# Designing a minibinder against a MarR family regulator

A tryptophan on one of the target's helices stood out in this site, with hydrophobic and charged side chains for neighbours. The target was a MarR family transcriptional regulator from Glycomycetaceae, and the binder was a helical minibinder of 77 residues.

Target sequence: MCADNDEEDQPRWLNSQEMRAWRSLIGMAMKLPAALDSQLQRDAGLTHFEFAVLVTLSEAPEQTLRMSELATLTNGSQSRLSHVARRMERNRLIERHTNSSDKRSTFATLTEQGWSKLKAAVPGHVEAVRHLVFDQIPDEKIEALAQVAQAILDAVESDSSAPKLSNLRKNPVDNEDC

Starting binder: ERERFRKLSAEFHRKLREYAAEGERTGDRERANREALEFMEKKLKEEGGPFFYYFFSHLFSFLRNNGLISYLSLLSQ

Predicted structure:
Amino acid sequence: MCADNDEEDQPRWLNSQEMRAWRSLIGMAMKLPAALDSQLQRDAGLTHFEFAVLVTLSEAPEQTLRMSELATLTNGSQSRLSHVARRMERNRLIERHTNSSDKRSTFATLTEQGWSKLKAAVPGHVEAVRHLVFDQIPDEKIEALAQVAQAILDAVESDSSAPKLSNLRKNPVDNEDC
Amino acid sequence: ERERFRKLSAEFHRKLREYAAEGERTGDRERANREALEFMEKKLKEEGGPFFYYFFSHLFSFLRNNGLISYLSLLSQ
Repeated sequence: MCADNDEEDQPRWLNSQEMRAWRSLIGMAMKLPAALDSQLQRDAGLTHFEFAVLVTLSEAPEQTLRMSELATLTNGSQSRLSHVARRMERNRLIERHTNSSDKRSTFATLTEQGWSKLKAAVPGHVEAVRHLVFDQIPDEKIEALAQVAQAILDAVESDSSAPKLSNLRKNPVDNEDC
Repeated sequence: ERERFRKLSAEFHRKLREYAAEGERTGDRERANREALEFMEKKLKEEGGPFFYYFFSHLFSFLRNNGLISYLSLLSQ
């Protein structure tokens, strides 16, 4: 008989099928952004984060956001955004300013030059996404990819603080019957 | 083309506020969020074409993952 304390202290280890999926998932999560970043820098002179800043501003009311809002929407820290915004402003892609209605906040506005840069970059970036992702996936699996990715993203977004490890061990998956 | 995009974004944000207000009145925030996403998708299909679909992808993603109230609250801060 296995020692009960040892079994209760063990995490729910991934099985071999889950481990293969996990290795591919984490590899994609680390390498796909880097590949898209390299494509954008090569073809458009933008990092992936700079591209995201331009897209997010383009969607916003009056193509303007507070720096804090922009950081949240681009999933970046305010420190990272401040560094990047300085370079983008130097290149005239955005303008930073204060607003008389909220002088404590710095706003970023998409410029005409930033809009033109973004518009020029989109076709090549779409082709990169098509090449790296959708040309590699059978059409019948695209909806399944969307559902799986959304499920994982939902779990990540709902976990705005780190989950407790005890919660993860309370519902073990015993597919292999020890 | 930039002005068309700016006008479309303004219409989306006006409608998002309308859907959020309706969701608060009925208590059905999930329906309001779904209807907002459906409105945006239909409008982009009618007026934007594939090019504008790509531009609004971040807004779609945020709304799907976080909802109308979270988005509008962020912008009011």

Every structure, and every gain, loss or tie in binding, was computed rather than measured. Each candidate was built on the best design so far, called the reference, and compared with it. Mutations always belonged to the binder, and target residues, such as that tryptophan, W115, are identified as the target's.

## 1. R6A+Y71H

Binder R6 grazed target E62 and Q63, while binder Y71 rested on target L73. With R6A+Y71H in place, predicted binding fell sharply. No reliable pose emerged, so the loss could not be traced to either mutation.

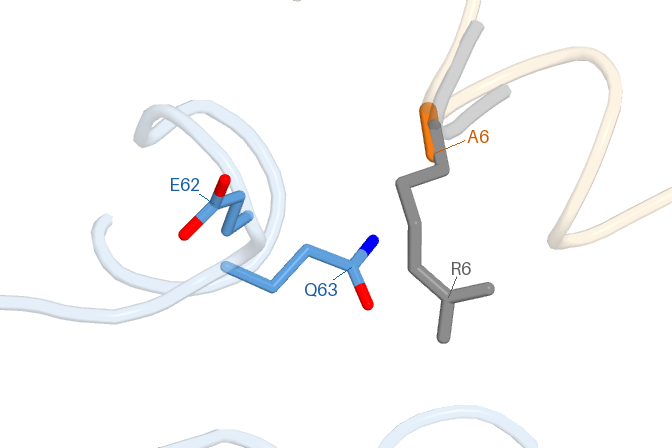
R6A near target E62 and Q63, with the old side chain gray, the new one orange and target residues blue. Dashes in these pictures mark polar contacts in a single prediction; the text follows the consensus of the predictions, so the two can differ.

## 2. F5Y

F5, in the binder's first helix, lay against target S58 and W115. Predicted affinity for F5Y came out about level, and the reference stayed. Tyrosine kept both contacts, suggesting that the ring still fitted and the hydroxyl added little.

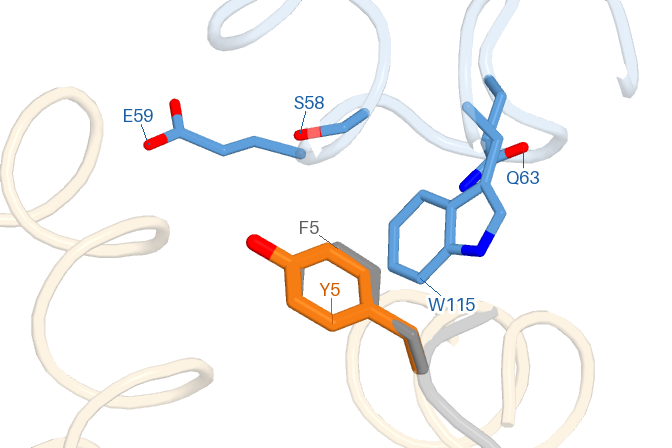
F5Y beside target S58 and W115.

## 3. R2V+R6Q

Binder R2 formed a salt bridge with target E112, hydrogen-bonded to target Q63 and the L110 backbone, and leaned on target W115. Binder R6 only brushed the target. R2V+R6Q was predicted to impair binding severely, and gave no dependable pose. Valine could not supply arginine's polar bonds, a plausible cause, although R6Q may have contributed.

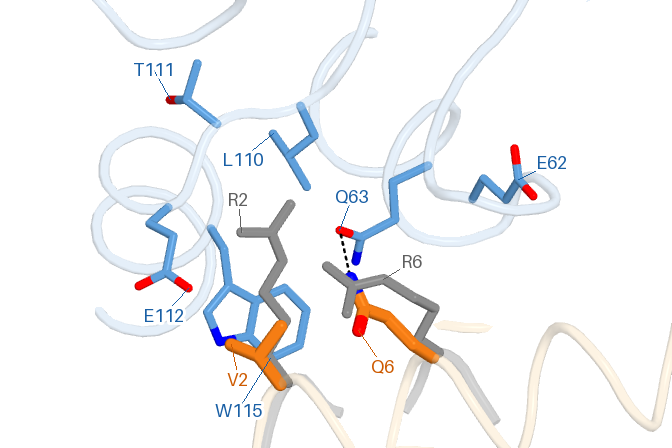
R2V+R6Q among target E62, Q63, E112 and W115.

## 4. F62L

F62, in the binder's third helix, touched target L73. Compared with the reference, the F62L candidate showed little change in computed affinity and was not kept. Leucine still reached target L73, so this hydrophobic contact apparently needed no aromatic ring.

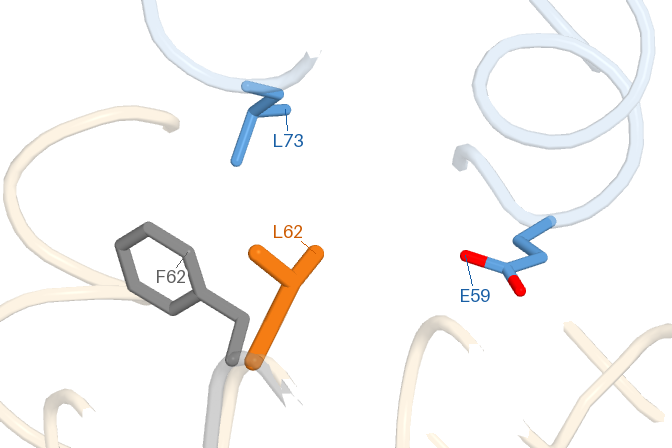
F62L with target E59 and L73.

## 5. H13D

H13, in the binder's first helix, covered target loop residues A60 and P61. The modelled outcome of H13D was a loss of binding. Aspartate retained only the proline contact, and its negative charge may have been unwelcome near target E59.

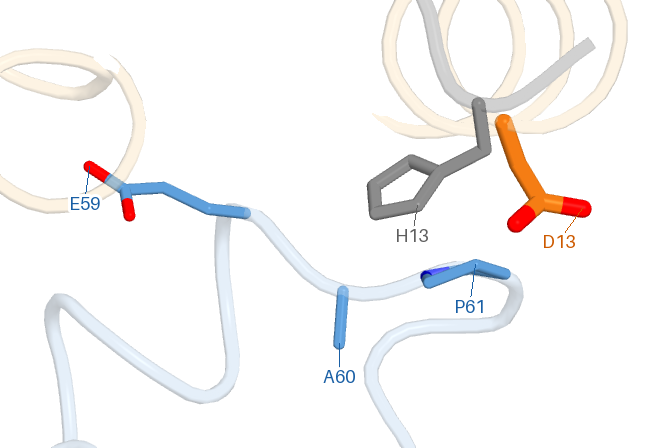
H13D beside target E59, A60 and P61.

## 6. F5A+L75Q

Binder F5 contacted target S58 and W115, and L75, in the binder's fourth helix, met target P61. For predicted binding, F5A+L75Q was detrimental. Alanine touched only the tryptophan, and glutamine merely skimmed the surface. Reduced hydrophobic packing at either position could have been responsible.

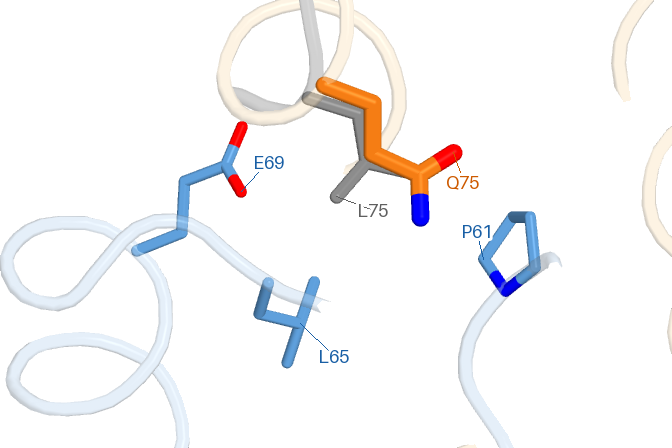
L75Q near target P61, L65 and E69.

## 7. E1W+L75K

E1, at the binder's amino terminus, made a salt bridge with target K119, while binder L75 sat on target P61. With E1W+L75K in place, predicted binding dropped steeply. The binder could not be placed with confidence, leaving both the removed negative charge and the added positive one as suspects.

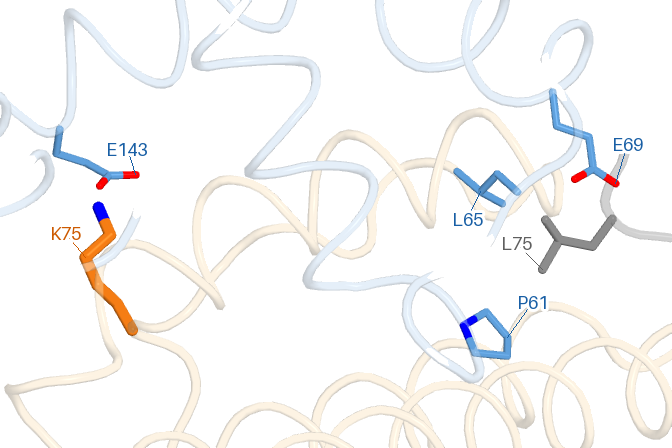
L75K laid onto the earlier design's pose, near target P61, L65, E69 and E143.

## 8. Y54F

Y54, in the binder's third helix, nestled among target F51, V122, H125 and V126 and hydrogen-bonded to the histidine. The affinity estimate for Y54F was essentially flat, and tyrosine stayed. Phenylalanine preserved the packing without the hydrogen bond, which therefore seemed to contribute little.

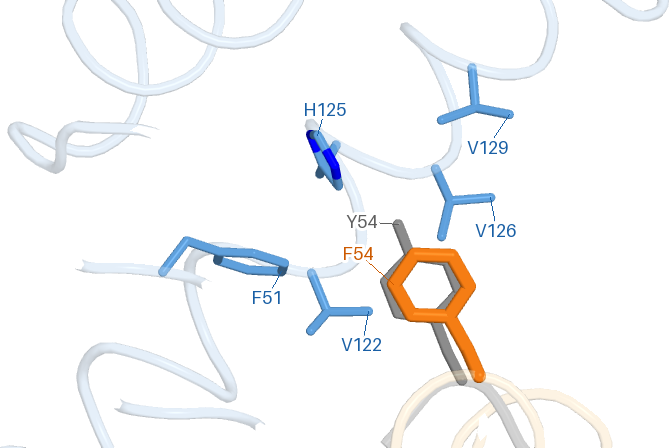
Y54F among target F51, V122, H125 and V126.

## 9. F51M

The binder's own F51, also in the third helix, pressed against target K119 and V122. F51M was predicted to improve binding, and this candidate became the reference. Methionine contacted target P123 instead. Its flexible chain may have followed the surface better than a rigid ring.

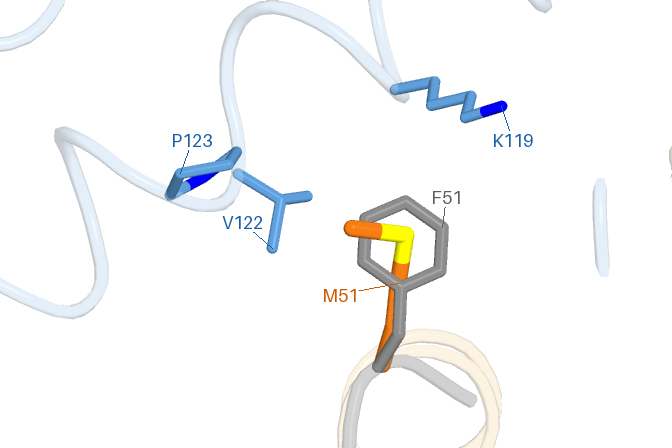
Binder F51M beside target K119, V122 and P123.

## 10. R2D

Binder R2 still engaged target Q63, L110, E112 and W115. Against the new reference, the R2D candidate showed a large loss of predicted affinity. Aspartate hydrogen-bonded to target W115 and paired with target K119, which lost its salt bridge to binder E1. These new bonds apparently could not replace the network reached by the long, positive arginine.

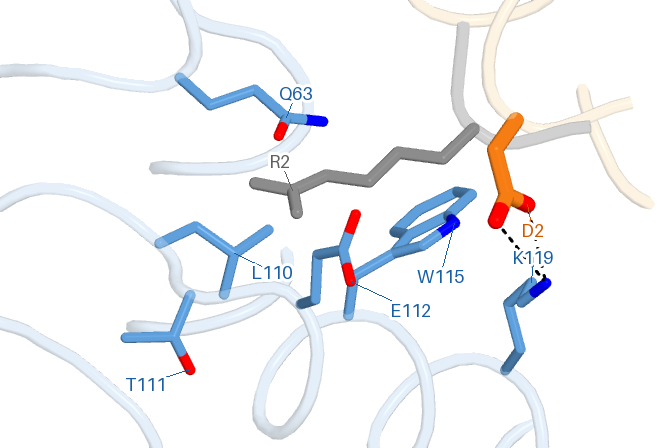
R2D among target Q63, L110, E112, W115 and K119.

## 11. H58Y

H58, in the binder's third helix, touched target V55 and made a backbone hydrogen bond to target E59. The computed outcome of H58Y was no real change, so it was set aside. Tyrosine kept both interactions and added target A52, evidently too little to matter here.

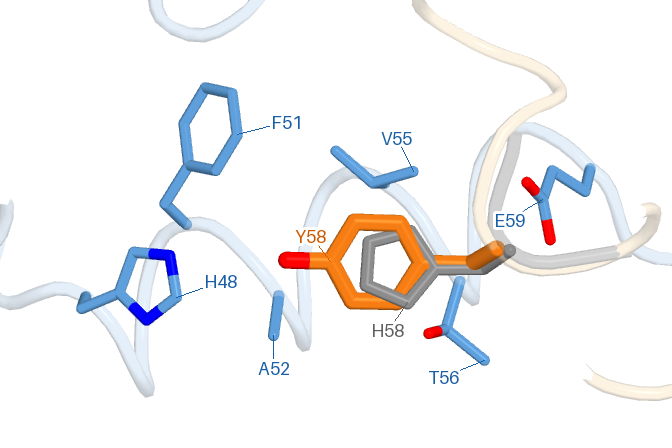
H58Y near target A52, V55, T56 and E59.

## 12. H13V+I69Q

Binder H13 lay over target A60 and P61, whereas I69, in the binder's fourth helix, had no lasting target contact. For modelled binding, H13V+I69Q was highly detrimental. Valine reached only the proline, and glutamine found no steady partner. Poorer loop coverage or a disturbed binder fold might explain this, but the mutations were not separated.

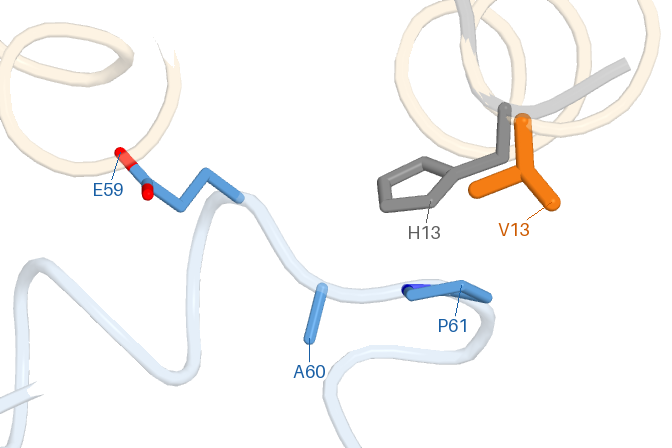
H13V beside target E59, A60 and P61.

## 13. F55M

F55, in the binder's third helix, sat against target W115, L118, K119 and V122. With F55M in place, predicted binding rose greatly, and the mutation joined F51M in the reference. Methionine held all those contacts except the lysine, while binder R64 gained contact with target Q150. A pliable side chain may have let the helix settle better, though the contacts alone did not explain so large a gain.

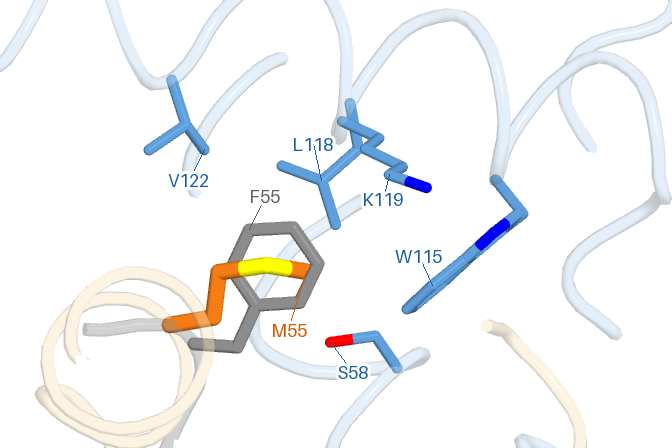
F55M among target W115, L118, K119 and V122.

## 14. H58Y+N66R

Binder H58 now touched target A52 and V55 and hydrogen-bonded to target T56 and E59. Farther along the same helix, binder N66 scarcely reached target E157. Predicted affinity went up with H58Y+N66R, and both mutations entered the reference.

Tyrosine lost the bond to target T56, arginine formed a salt bridge with target E157, and binder N65 gained a hydrogen bond to target Q150. Since H58Y alone had been neutral on an earlier reference, the new charge pair was the likelier cause, although N66R was never tried alone.

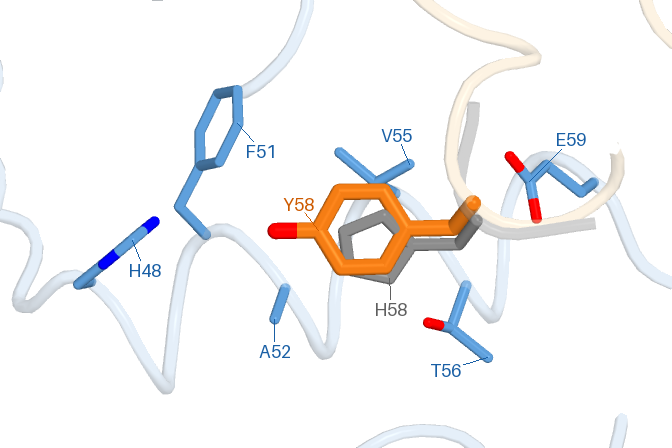
H58Y with target A52, V55, T56 and E59.

## 15. M51F+M55Q

Binder M51 contacted target K119 and P123, and binder M55 rested on target W115, L118 and V122. M51F+M55Q was predicted to weaken binding greatly. Phenylalanine met target W115, K119 and V122, while glutamine kept only target L118. A polar amide probably suited this hydrophobic patch poorly, but the candidate also undid the favorable F51M.

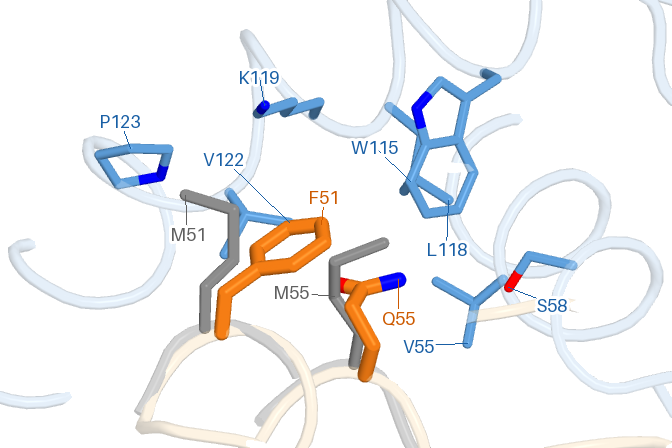
M51F+M55Q among target W115, L118, K119, V122 and P123.

## 16. R6L+Y71M

In this reference, binder R6 formed a salt bridge with target E62, and binder Y71 leaned on target L73. By comparison, the R6L+Y71M candidate showed much lower computed affinity. Leucine lay against target E62 and Q63 with no charge to offer, and methionine made no stable contact. Either loss could have mattered, since these positions changed together, as in the first candidate.

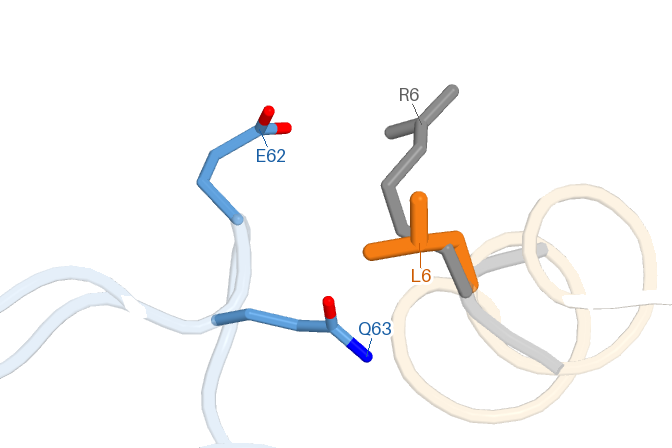
R6L beside target E62 and Q63.

## 17. H13Y+R29T

Binder H13 spanned target A60 and P61, while R29, in the binder's second helix, had no persistent target contact. The predicted outcome of H13Y+R29T was roughly a tie, and the reference stood. Tyrosine touched only the proline, just as aspartate and valine had. Losing target A60 thus did not by itself explain those earlier setbacks, and a ring may simply have suited the proline better.

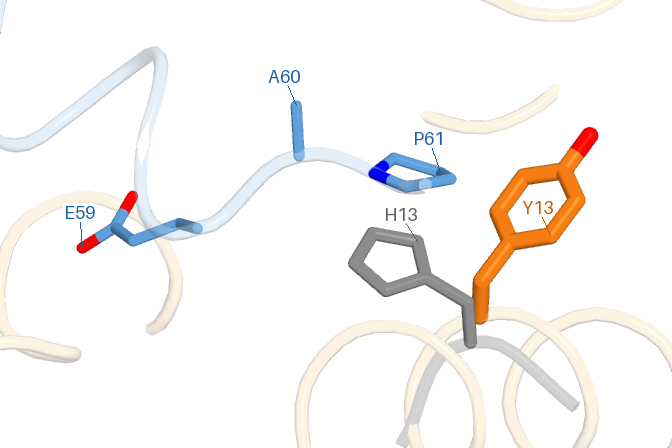
H13Y beside target E59, A60 and P61.

## 18. F56L

F56, in the binder's third helix, lay against target E59. For predicted binding, F56L was detrimental. Leucine touched the same residue, so the contacts offered no clear explanation, though the broader ring may have covered it better.

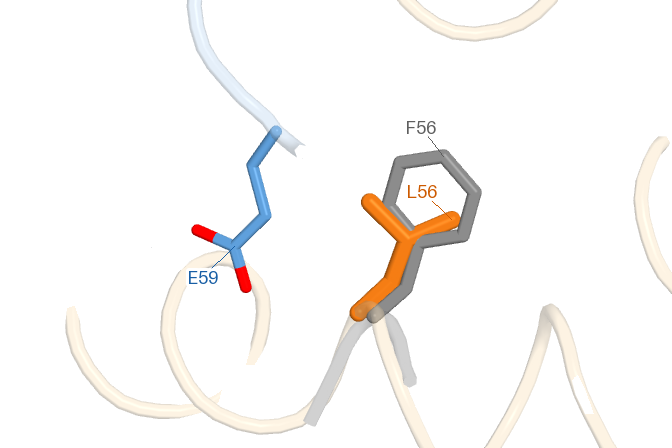
F56L next to target E59.

## The final design and what the target favored

The best design was candidate 14, which carried F51M+F55M+H58Y+N66R. It was predicted to bind far better than the start, with a confidently modelled interface.

Final binder: ERERFRKLSAEFHRKLREYAAEGERTGDRERANREALEFMEKKLKEEGGPMFYYMFSYLFSFLRNRGLISYLSLLSQ

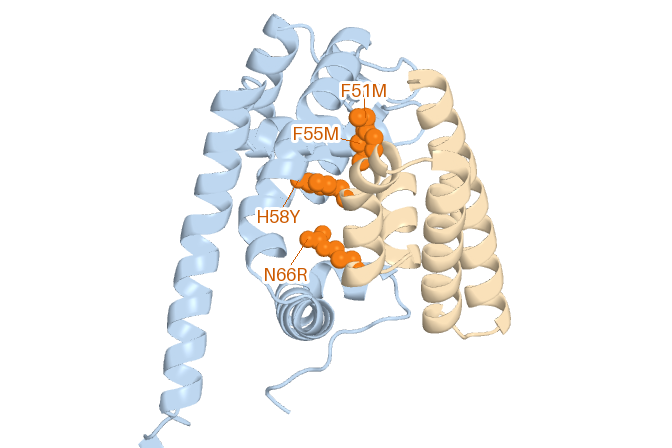
The final complex, with the target pale blue, the binder pale orange and side chains that differ from the start as orange spheres.

The predictions favored flexible hydrophobic side chains against the target surface from W115 to P123, where methionine outperformed phenylalanine at binder positions 51 and 55. Around that patch they favored arginines facing glutamates: most clearly binder R2 with target E112, probably binder R66 with target E157, and possibly binder R6 with target E62.

They also favored phenylalanine over leucine at binder position 56 and, tentatively, a ring at position 13 against target P61. Binder positions 5 and 54 accepted phenylalanine or tyrosine, 58 accepted histidine or tyrosine, and 62 accepted leucine.

The clearest thing to avoid was aspartate at binder position 2 or 13. Paired mutations also argued, less directly, against shrinking binder F5, replacing binder Y71, or putting polar side chains at binder positions 55 and 75.